# A nanobody on the Holliday junction resolvase RecU

## How the starting design sits

The target is RecU from Bacillales, an enzyme that cuts four-way DNA junctions during recombination.

Target sequence: MYKGRAIAFEAKSTENPTRFDLKNIAHHQLDYLEKAEKMGAICFFLIEFSKDKSVFAVPLSVIQSHIRMSHQPKGKKSIPRADFDIYGHLVDQTERAPVDYLIHR

The binder is a nanobody of 125 residues, numbered sequentially along the chain.

Starting design: DVQLVESGGGLVNPGGSLRLSCAASGRTSSIRAMGWFRQAPGKEREFVVAIIGGRFPIDAVSLEGRFTISRDNAKNTVYLQINSLRPEDTAVYYCASTSSNGIIVVNDQPNYDYWGQGTLVTVSS

Predicted complex (target, then binder):
């Protein structure tokens, strides 16, 4: 266990270069990760923008925040690419594990 | 199905280095993550390091960064570089992979579908 905590993830890909639609996240996947997080796991998504092959590690909390906002009147049903640059972690093929980043988000 | 074969184990002096290899064959396009575990005599098998999607490494903090996972251009072989070897690193090292389509707990051995036979690393005391 990393620092005594399980590390759980789900991988997703999108062909849309400007946003990630929240409907791509199945309710069962979200429910599992939320339960794991309550039990102390470090939970995240790996999201690929396939057109430029970029991959972001995105904390579960960021996904949850966007889902909550999507339920508001006129709320967006997607995460704009710019939000990945702000709240995600771009995975670099040459870097060591960025798990500490995920812990603080 | 996926077959995994480790190699590179042996006897090494403290402070030395060793590189273990894990060659994957079979349905390798289904692999979502590969990892290394180890089992010292009388101890339970423990997580060492993993690589997710061939690009995102995760290592055990207690190993102080001495263990580095990488994948070659063929993408069917992962390596474990072990530096600054200590006698407590003596163990059988196992390669494992998972092809699960769902959520993966990458540092927990039940999440791995396929396992190699293990390769013994002995660090003289």
């Amino acid at each position: 266990m990393y620092k005594g905590r399980a590390i759980a993830f789900e991988a997703k890909s999108t062909e849309n270069p400007t946003r990630f639609d929240l409907k791509n996240i199945a309710h069962h996947q979200l429910d599992y990760l939320e339960k794991a997080e309550k039990m102390g796991a470090i939970c995240f998504f790996l999201i690929e923008f396939s057109k430029d092959k970029s991959v972001f590690a995105v904390p579960l909390s960021v996904i949850q925040s966007h889902i909550r906002m999507s339920h508001q009147p006129k709320g967006k049903k997607s995460i704009p690419r710019a939000d990945f640059d702000i709240y995600g972690h771009l995975v670099d093929q040459t870097e060591r594990a960025p798990v500490d980043y995920l812990i603080h988000r | 199905d996926v077959q995994l074969v480790e190699s590179g184990g042996g006897l090494v002096n403290p402070g030395g280095s060793l590189r273990l290899s894990c060659a994957a064959s079979g349905r390798t396009s289904s692999i979502r993550a590969m990892g290394w575990f180890r089992q010292a005599p009388g101890k339970e098998r423990e997580f060492v390091v993993a690589i997710i999607g061939g690009r995102f490494p995760i290592d055990a903090v207690s190993l102080e960064g001495r263990f580095t996972i990488s994948r070659d251009n063929a993408k069917n072989t992962v390596y474990l570089q072990i530096n600054s070897l200590r006698p407590e690193d003596t163990a059988v090292y196992y390669c494992a992979s998972t092809s699960s389509n769902g959520i993966i707990v990458v540092n927990d051995q039940p999440n791995y579908d396929y396992w190699g036979q293990g390769t013994l690393v002995t660090v003289s005391s």

Structures and outcomes alike are computed: the effects on binding are estimates from models, and no experiment has tested them.

Two loops do most of the work. In CDR2, the binder's F56 lies among the target's F44, L46, A57, V91 and P98, while I52 rests on F9 and L46. In CDR3, I104 and V106 pair backbone to backbone with the target's F9 and I7, I103 meets Q29, Y32 and L33, and the side chain of N107 hydrogen-bonds to the backbone of R5 and I7.

Each candidate below carries one or more swaps and is compared with the reference, the best design so far. The starting design is the first reference.

## The CDR2 tip and the CDR3 strand

Evaluate P57L, in CDR2: better binder, worse binder, or equivalent?

Better binder, by prediction, and it becomes the reference. P57 only grazes the target's E95, R96, A97 and P98, and L57 touches R96 just as lightly. These contacts don't explain the gain.

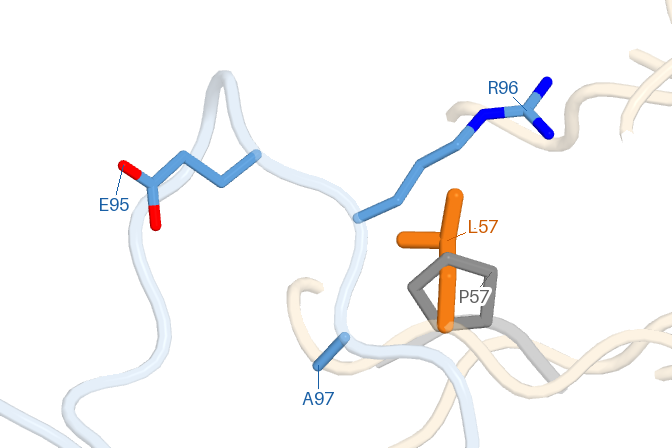
P57L, with the old side chain in gray, the new one in orange and the target's E95, R96 and A97 in blue. Dashes in these pictures mark polar contacts in a single prediction; only those that persist from model to model count as bonds in the text.

Can I order N101H + G102F + V105T + N107Q, all in CDR3, without worrying about losing binding?

No, binding is predicted to drop a long way, and the reference stays. N107 packs on the target's M1, A6 and I7 and bonds to the backbone of R5 and I7; V105 sits on A6. The model finds no reliable placement for the new side chains. Glutamine is longer than asparagine, so it may not repeat those bonds, but four swaps share the loss.

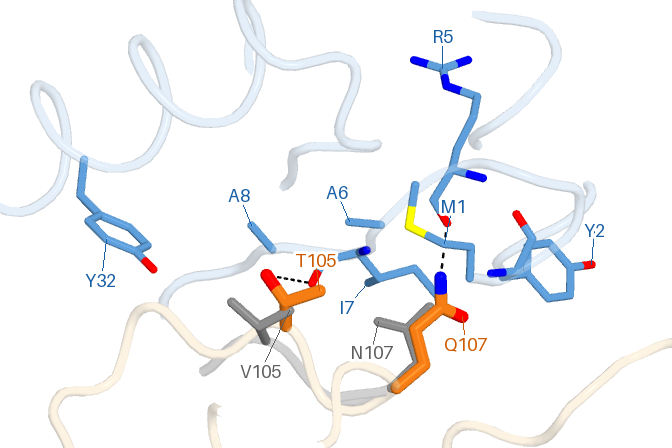
N107Q and V105T, near the target's M1, Y2, R5, A6, I7, A8 and Y32.

What does I103T, in CDR3, do to the binder's affinity for the target?

It lowers it, the model predicts, so the reference is unchanged. I103 packs on the target's E10, Q29, Y32 and L33, and its backbone hydrogen-bonds to E10. T103 can't be placed with confidence. Threonine is smaller and more polar, so it probably offers less to L33.

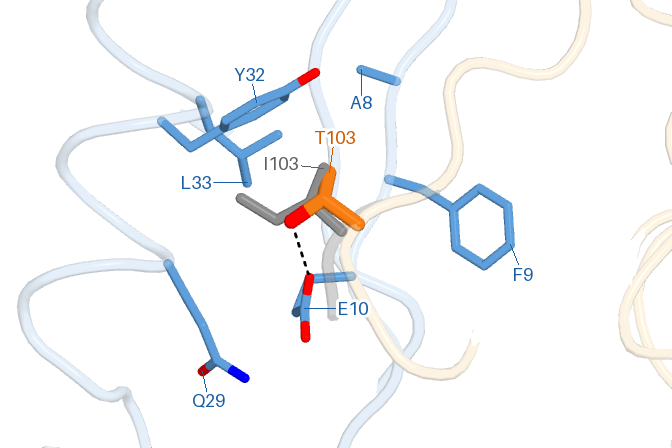
I103T, near the target's A8, F9, E10, Q29, Y32 and L33.

Evaluate F56L + V106L + N107Y, one swap in CDR2 and two in CDR3: better binder, worse binder, or equivalent?

A far worse binder, by prediction; the reference holds. F56 packs on the target's F44 and V91, V106 pairs with I7, and N107 holds the backbone of R5 and I7. None of the replacements has a trustworthy position. Tyrosine lacks asparagine's amide, which may cost those bonds, though the trio can't be untangled.

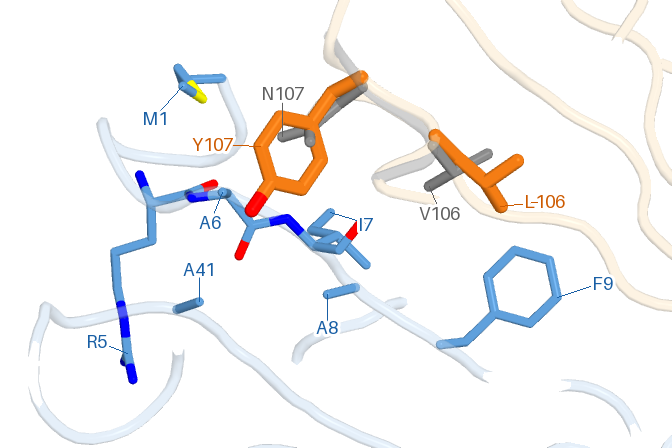
N107Y and V106L, laid onto the earlier design's pose, near the target's M1, R5, A6, I7, A8, F9 and A41.

## Around the target's F9 and E10

Can I order I52L + I58E + G102L + I104T, split between CDR2 and CDR3, without worrying about losing binding?

No, a large predicted drop follows, and the reference remains. I52 packs on the target's F9 and L46, I58 on I7 and V99, and I104 on F9, while G102 only brushes E10. The variant's contacts can't be read reliably. Glutamate puts a charge beside the greasy I7 and V99, a likely burden, but no single swap can be blamed.

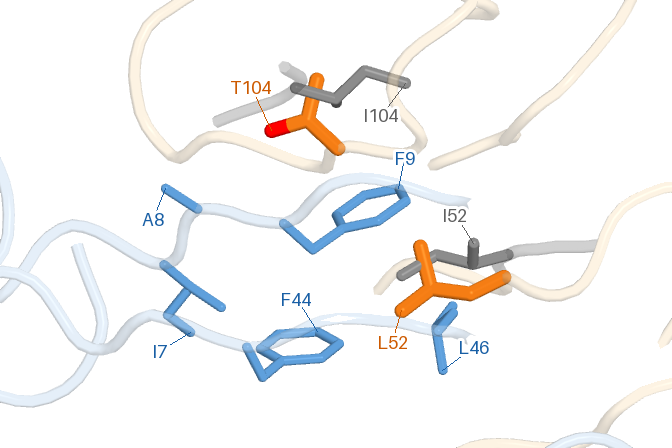
I52L and I104T, laid onto the earlier design's pose, near the target's I7, A8, F9, F44 and L46.

What does G102I, in CDR3, do to the binder's affinity for the target?

It lowers it, by prediction, and the reference is kept. G102 makes only light contact with the target's E10, and where I102 would settle is uncertain. Glycine has no side chain, so the likeliest reading is that isoleucine's bulk is unwelcome here.

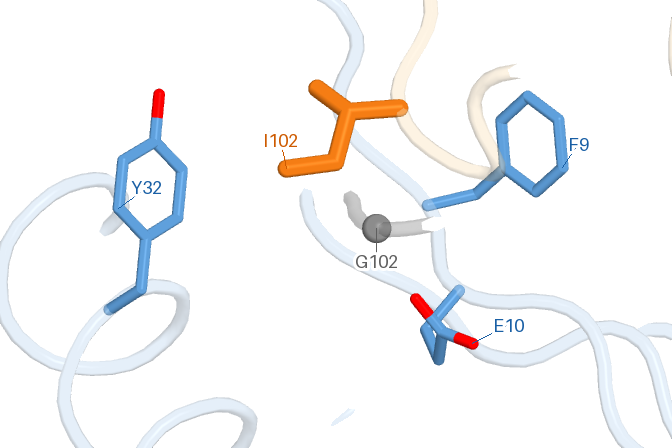
G102I, laid onto the earlier design's pose, near the target's F9, E10 and Y32.

Evaluate L57I + I104T + V105S + V106P, the first in CDR2 and the rest in CDR3: better binder, worse binder, or equivalent?

The prediction is a far worse binder, and the reference stands. L57 barely meets the target's R96, but I104 and V106 pair with F9 and I7, and V105 packs on A6. The modelled variant gives no dependable contacts. Proline lacks the backbone hydrogen that other residues carry, which may disturb the pairing at 106; the other swaps could matter as much.

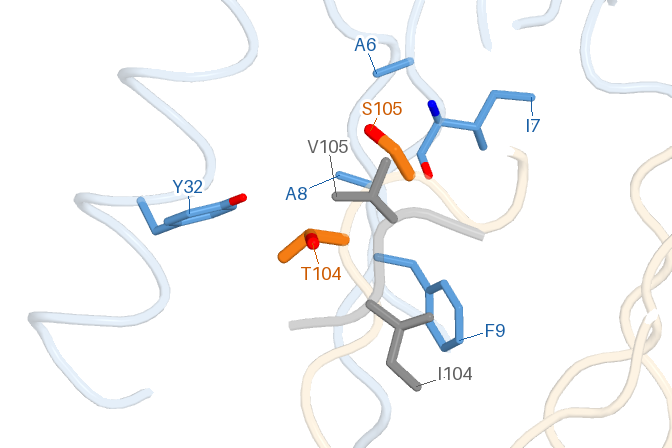
I104T and V105S, laid onto the earlier design's pose, near the target's A6, I7, A8, F9 and Y32.

Can I order R55Q + I103D + I104M, one swap in CDR2 and two in CDR3, without worrying about losing binding?

No, binding is expected to fall sharply, so the reference doesn't move. The side chain of R55 hydrogen-bonds to the backbone of the target's K53, I103 packs around E10, Y32 and L33, and I104 lies on F9. The new contacts are unresolved. Aspartate would bring a negative charge close to the negative E10, a probable cost, though not an isolated one.

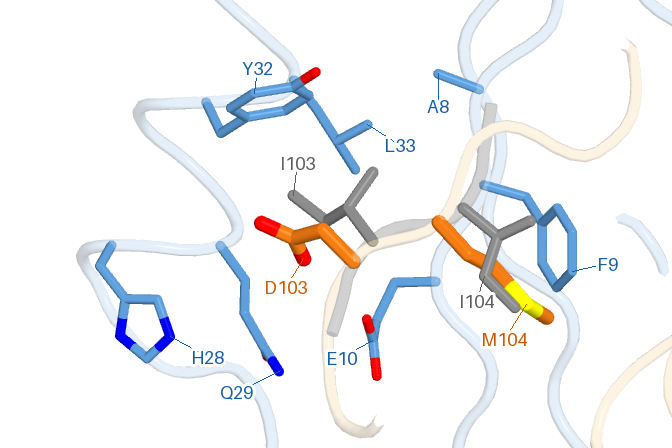
I103D and I104M, laid onto the earlier design's pose, near the target's A8, F9, E10, H28, Q29, Y32 and L33.

## From CDR1 to the CDR3 core

What does R32K + R55G + P110A, with one swap in each CDR, do to the binder's affinity for the target?

It raises it, by a large predicted margin, and all three swaps enter the reference. R32 grazes the target's A11, and K32 has no steady contact. R55 gives up its bond to the backbone of K53, leaving G55 with light touches on V91, E95 and R96. Residue 110 misses the target before and after. I52 newly packs on F44, but that hardly accounts for so big a gain, and the three swaps can't be ranked.

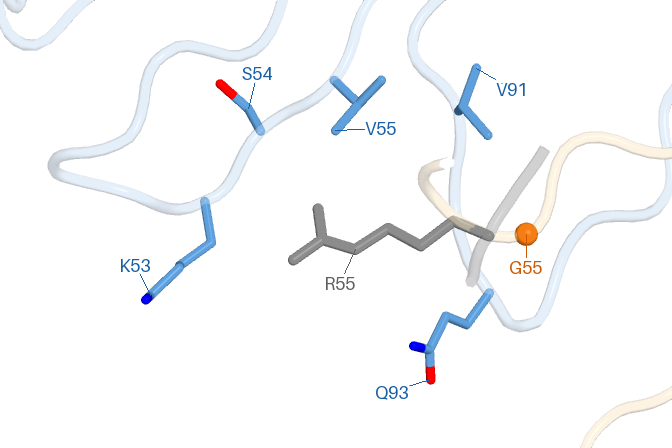
R55G, near the target's K53, S54, V55, V91 and Q93.

Evaluate I52F + G54N + I104L + V105F, two swaps in each of CDR2 and CDR3: better binder, worse binder, or equivalent?

Far worse, the model predicts, and the reference stays put. I52 packs on the target's F9, F44 and L46; I104 pairs with F9; G54 and V105 touch their neighbors only lightly. No new contact can be trusted. Phenylalanine is much larger than isoleucine or valine, so crowding is plausible at 52 and 105, but unproven in a group of four.

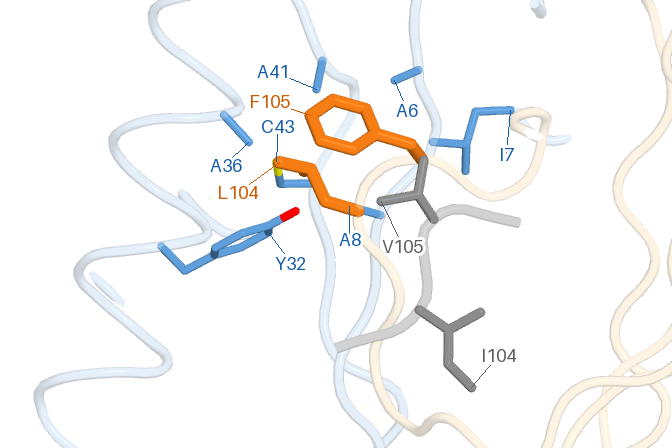
I104L and V105F, laid onto the earlier design's pose, near the target's A6, I7, A8, Y32, A36, A41 and C43.

Can I order I103T, now on the newer reference, without worrying about losing binding?

No, binding likely drops, according to the prediction, and I103 stays. This time the contacts are readable. T103 keeps the backbone bond to the target's E10, adds a side-chain bond to E10 and still packs on Y32, but loses Q29 and L33. The lost greasy contact probably outweighs the added bond in this setting.

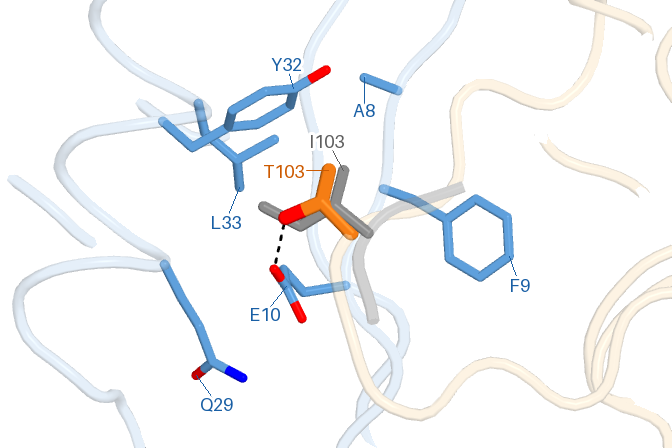
I103T, near the target's A8, F9, E10, Q29, Y32 and L33.

What does I103L do to the binder's affinity for the target?

It lowers it, by prediction, and the reference is retained. L103 keeps the backbone bond to the target's E10 and packs on E10, Y32 and L33. It gains A8 and F9 and loses Q29. Leucine is as greasy as isoleucine and the same size, so this contact list doesn't explain the loss; a difference in shape may matter.

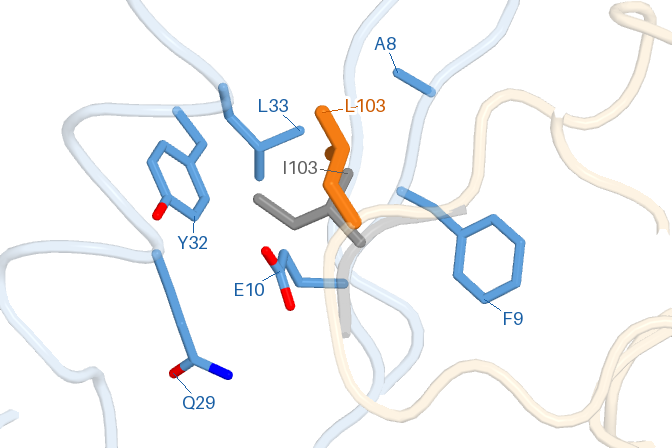
I103L, near the target's A8, F9, E10, Q29, Y32 and L33.

## CDR2 against F44 and L46

Evaluate I52L, in CDR2: better binder, worse binder, or equivalent?

A better binder, by prediction, and L52 joins the reference. The residue packs on the target's F9, F44 and L46 before and after. Around it, F56 gains L46 and I58 gains F44. Leucine keeps the greasy character while changing the shape, which may let these neighbors settle more closely.

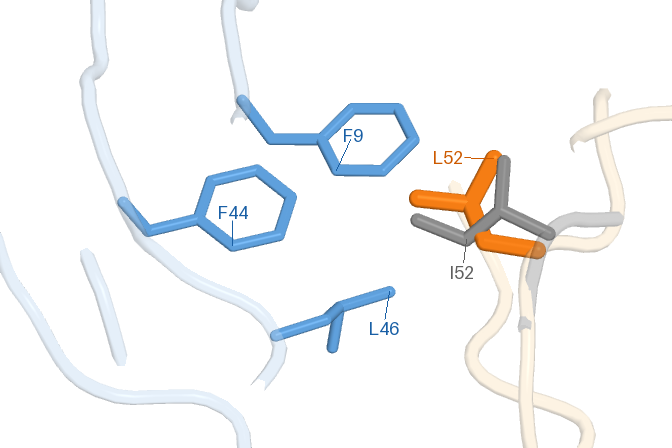
I52L, near the target's F9, F44 and L46.

Can I order D59N + N101Y + I104R + N107L, one swap in CDR2 and three in CDR3, without worrying about losing binding?

No, the predicted loss is large, and the reference is untouched. I104 packs on the target's F9, N107 bonds to the backbone of R5 and I7, and D59 and N101 only skim Y2 and E10. The variant's placement is too uncertain to read. Arginine's charge suits the greasy F9 poorly, and leucine can't hydrogen-bond through its side chain; either could contribute.

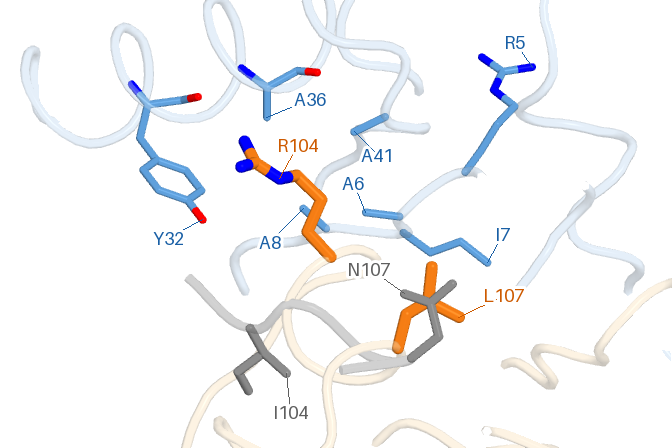
N107L and I104R, laid onto the earlier design's pose, near the target's R5, A6, I7, A8, Y32, A36 and A41.

What does G54S + F56R + I103V + V105P, shared between CDR2 and CDR3, do to the binder's affinity for the target?

It lowers it greatly, by prediction, so nothing is carried forward. F56 packs on the target's F44, L46, A57, H89, V91 and L102, and I103 covers Q29, Y32 and L33. The replacements have no clear position. A charged arginine among so many greasy residues is the most obvious suspect, but the candidate doesn't test it alone.

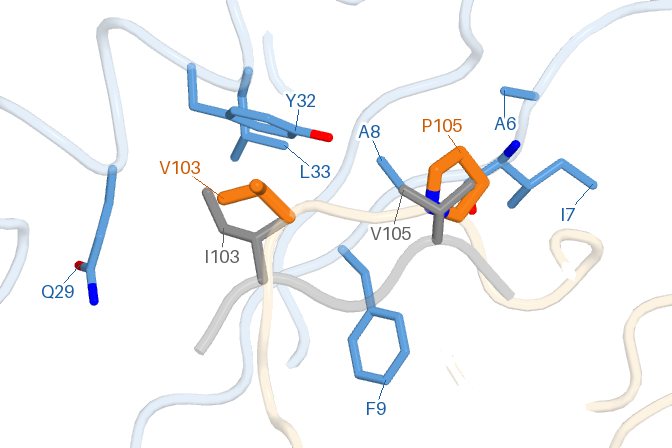
I103V and V105P, laid onto the earlier design's pose, near the target's A6, I7, A8, F9, Q29, Y32 and L33.

Evaluate F56E, in CDR2: better binder, worse binder, or equivalent?

A far worse binder, the prediction says, and F56 remains in the reference. Here the swap stands alone. All the packing of F56 on F44, L46, A57, H89, V91 and L102 disappears, and E56 finds no steady contact with the target. A negative charge is probably a poor substitute for an aromatic ring in this greasy pocket.

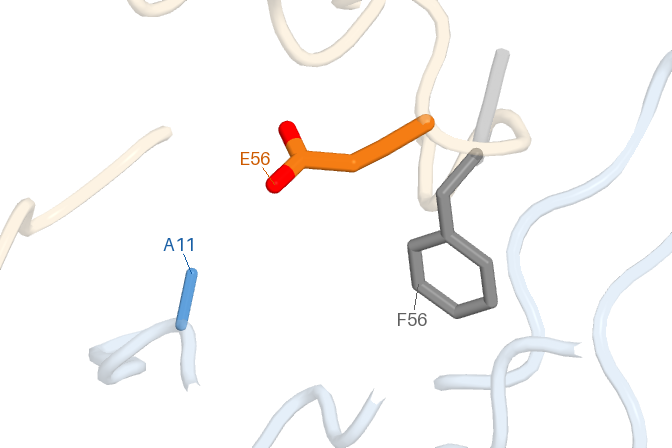
F56E, with the old binder laid onto the new pose, near the target's A11.

## Both loops together

Can I order G53I + L57K + I103T + N111S, two swaps in each of CDR2 and CDR3, without worrying about losing binding?

Yes, binding is predicted to improve, and all four swaps enter the reference. I53 packs on the target's L46, which G53 only brushed. L57 leaves R96, and the side chain of K57 hydrogen-bonds to the backbone of Q93. T103 bonds to E10 through backbone and side chain but gives up Q29 and L33. Residue 111 stays clear of the target. The new greasy contact and the new bond may help, but the credit can't be divided.

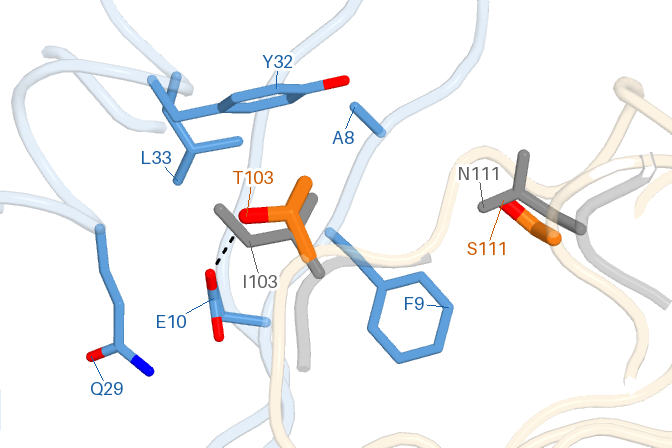
I103T and N111S, near the target's A8, F9, E10, Q29, Y32 and L33.

What does L52Y + G55A + T103G + V105I, again two swaps per loop, do to the binder's affinity for the target?

It lowers it by a wide margin, in the model's estimate, and the reference stays. L52 packs on the target's F9, F44 and L46, T103 bonds to E10, and G55 and V105 make light contacts. The new arrangement isn't modelled reliably. Glycine has no side chain to bond with E10, a likely part of the loss, but only a part.

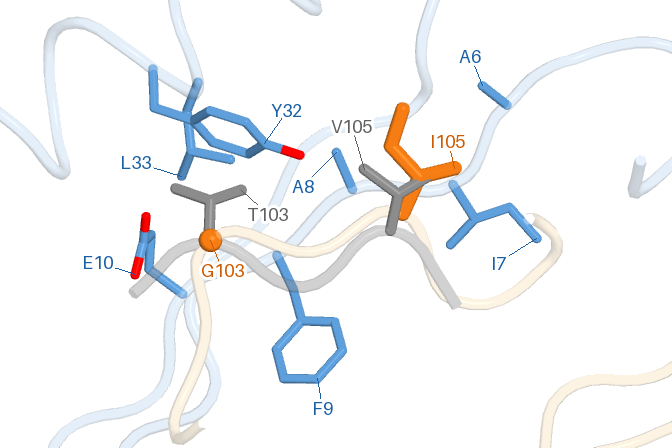
T103G and V105I, near the target's A6, I7, A8, F9, E10, Y32 and L33.

Evaluate G54L + D59Y + I104L, two swaps in CDR2 and one in CDR3: better binder, worse binder, or equivalent?

A worse binder, by prediction, and the reference is kept. L54 gains packing on the target's L46, E48 and V55, and Y59 on R96. Yet L104 loses its backbone pairing with F9, L52 loses F44, and G65 in the framework loses its backbone bond to R96. The new packing probably doesn't repay those losses.

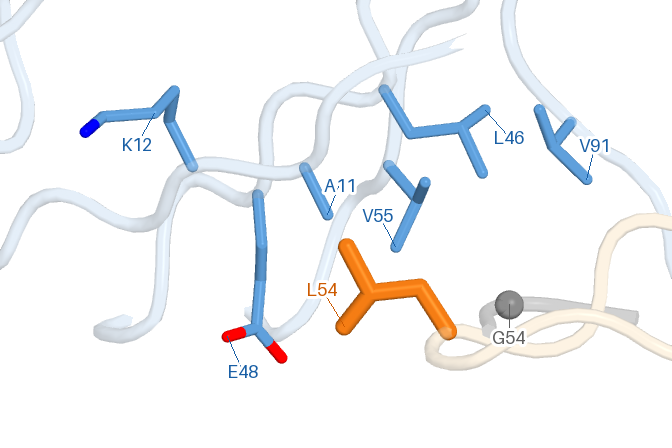
G54L, near the target's A11, K12, L46, E48, V55 and V91.

## The whole complex

The overall best is the candidate with G53I + L57K + I103T + N111S, predicted to bind far better than the starting design. Against that start it carries R32K, I52L, G53I, R55G, P57K, I103T, P110A and N111S.

Final design: DVQLVESGGGLVNPGGSLRLSCAASGRTSSIKAMGWFRQAPGKEREFVVAILIGGFKIDAVSLEGRFTISRDNAKNTVYLQINSLRPEDTAVYYCASTSSNGTIVVNDQASYDYWGQGTLVTVSS

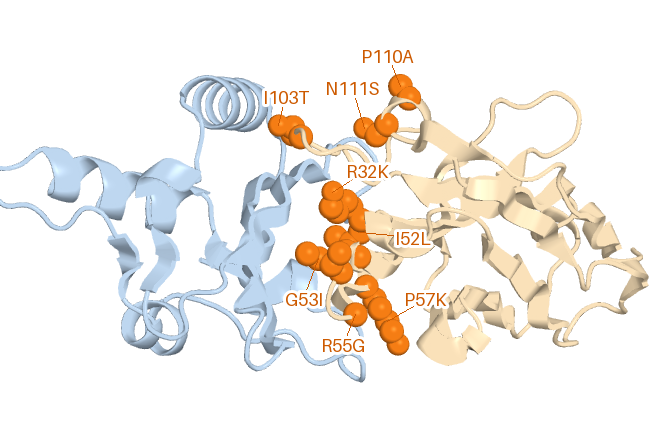
The whole final complex, with the target in pale blue, the binder in pale orange and the side chains that differ from the start as orange spheres.

## What this target wants from a binder

The predictions favor a greasy CDR2 face. Position 56 wants a large aromatic side chain for the target's F44, L46, A57 and V91; glutamate alone is predicted to ruin it. Position 52 favors leucine over isoleucine, while larger aromatics appear only in losing groups. Isoleucine at 53 and lysine at 57 look promising, but they arrived together.

In CDR3, the safest course is to keep I104 and V106, which pair with the F9 and I7 strand, and N107, whose side chain holds the backbone of R5 and I7. Every swap tried at these three sits in a losing group, so the advice is sound but not isolated. Glycine is favored at 102, where isoleucine alone lowers predicted binding.

Position 103 depends on its surroundings. Threonine or leucine alone is predicted to lose to isoleucine, yet threonine sits in the best design, bonded to E10. It may be tolerated there rather than helpful.

Avoid charge against the greasy surface, bulk at 102, and trading backbone pairing for extra packing. A longer contact list is no guarantee: some of the predicted gains and losses here have no explanation in the contacts.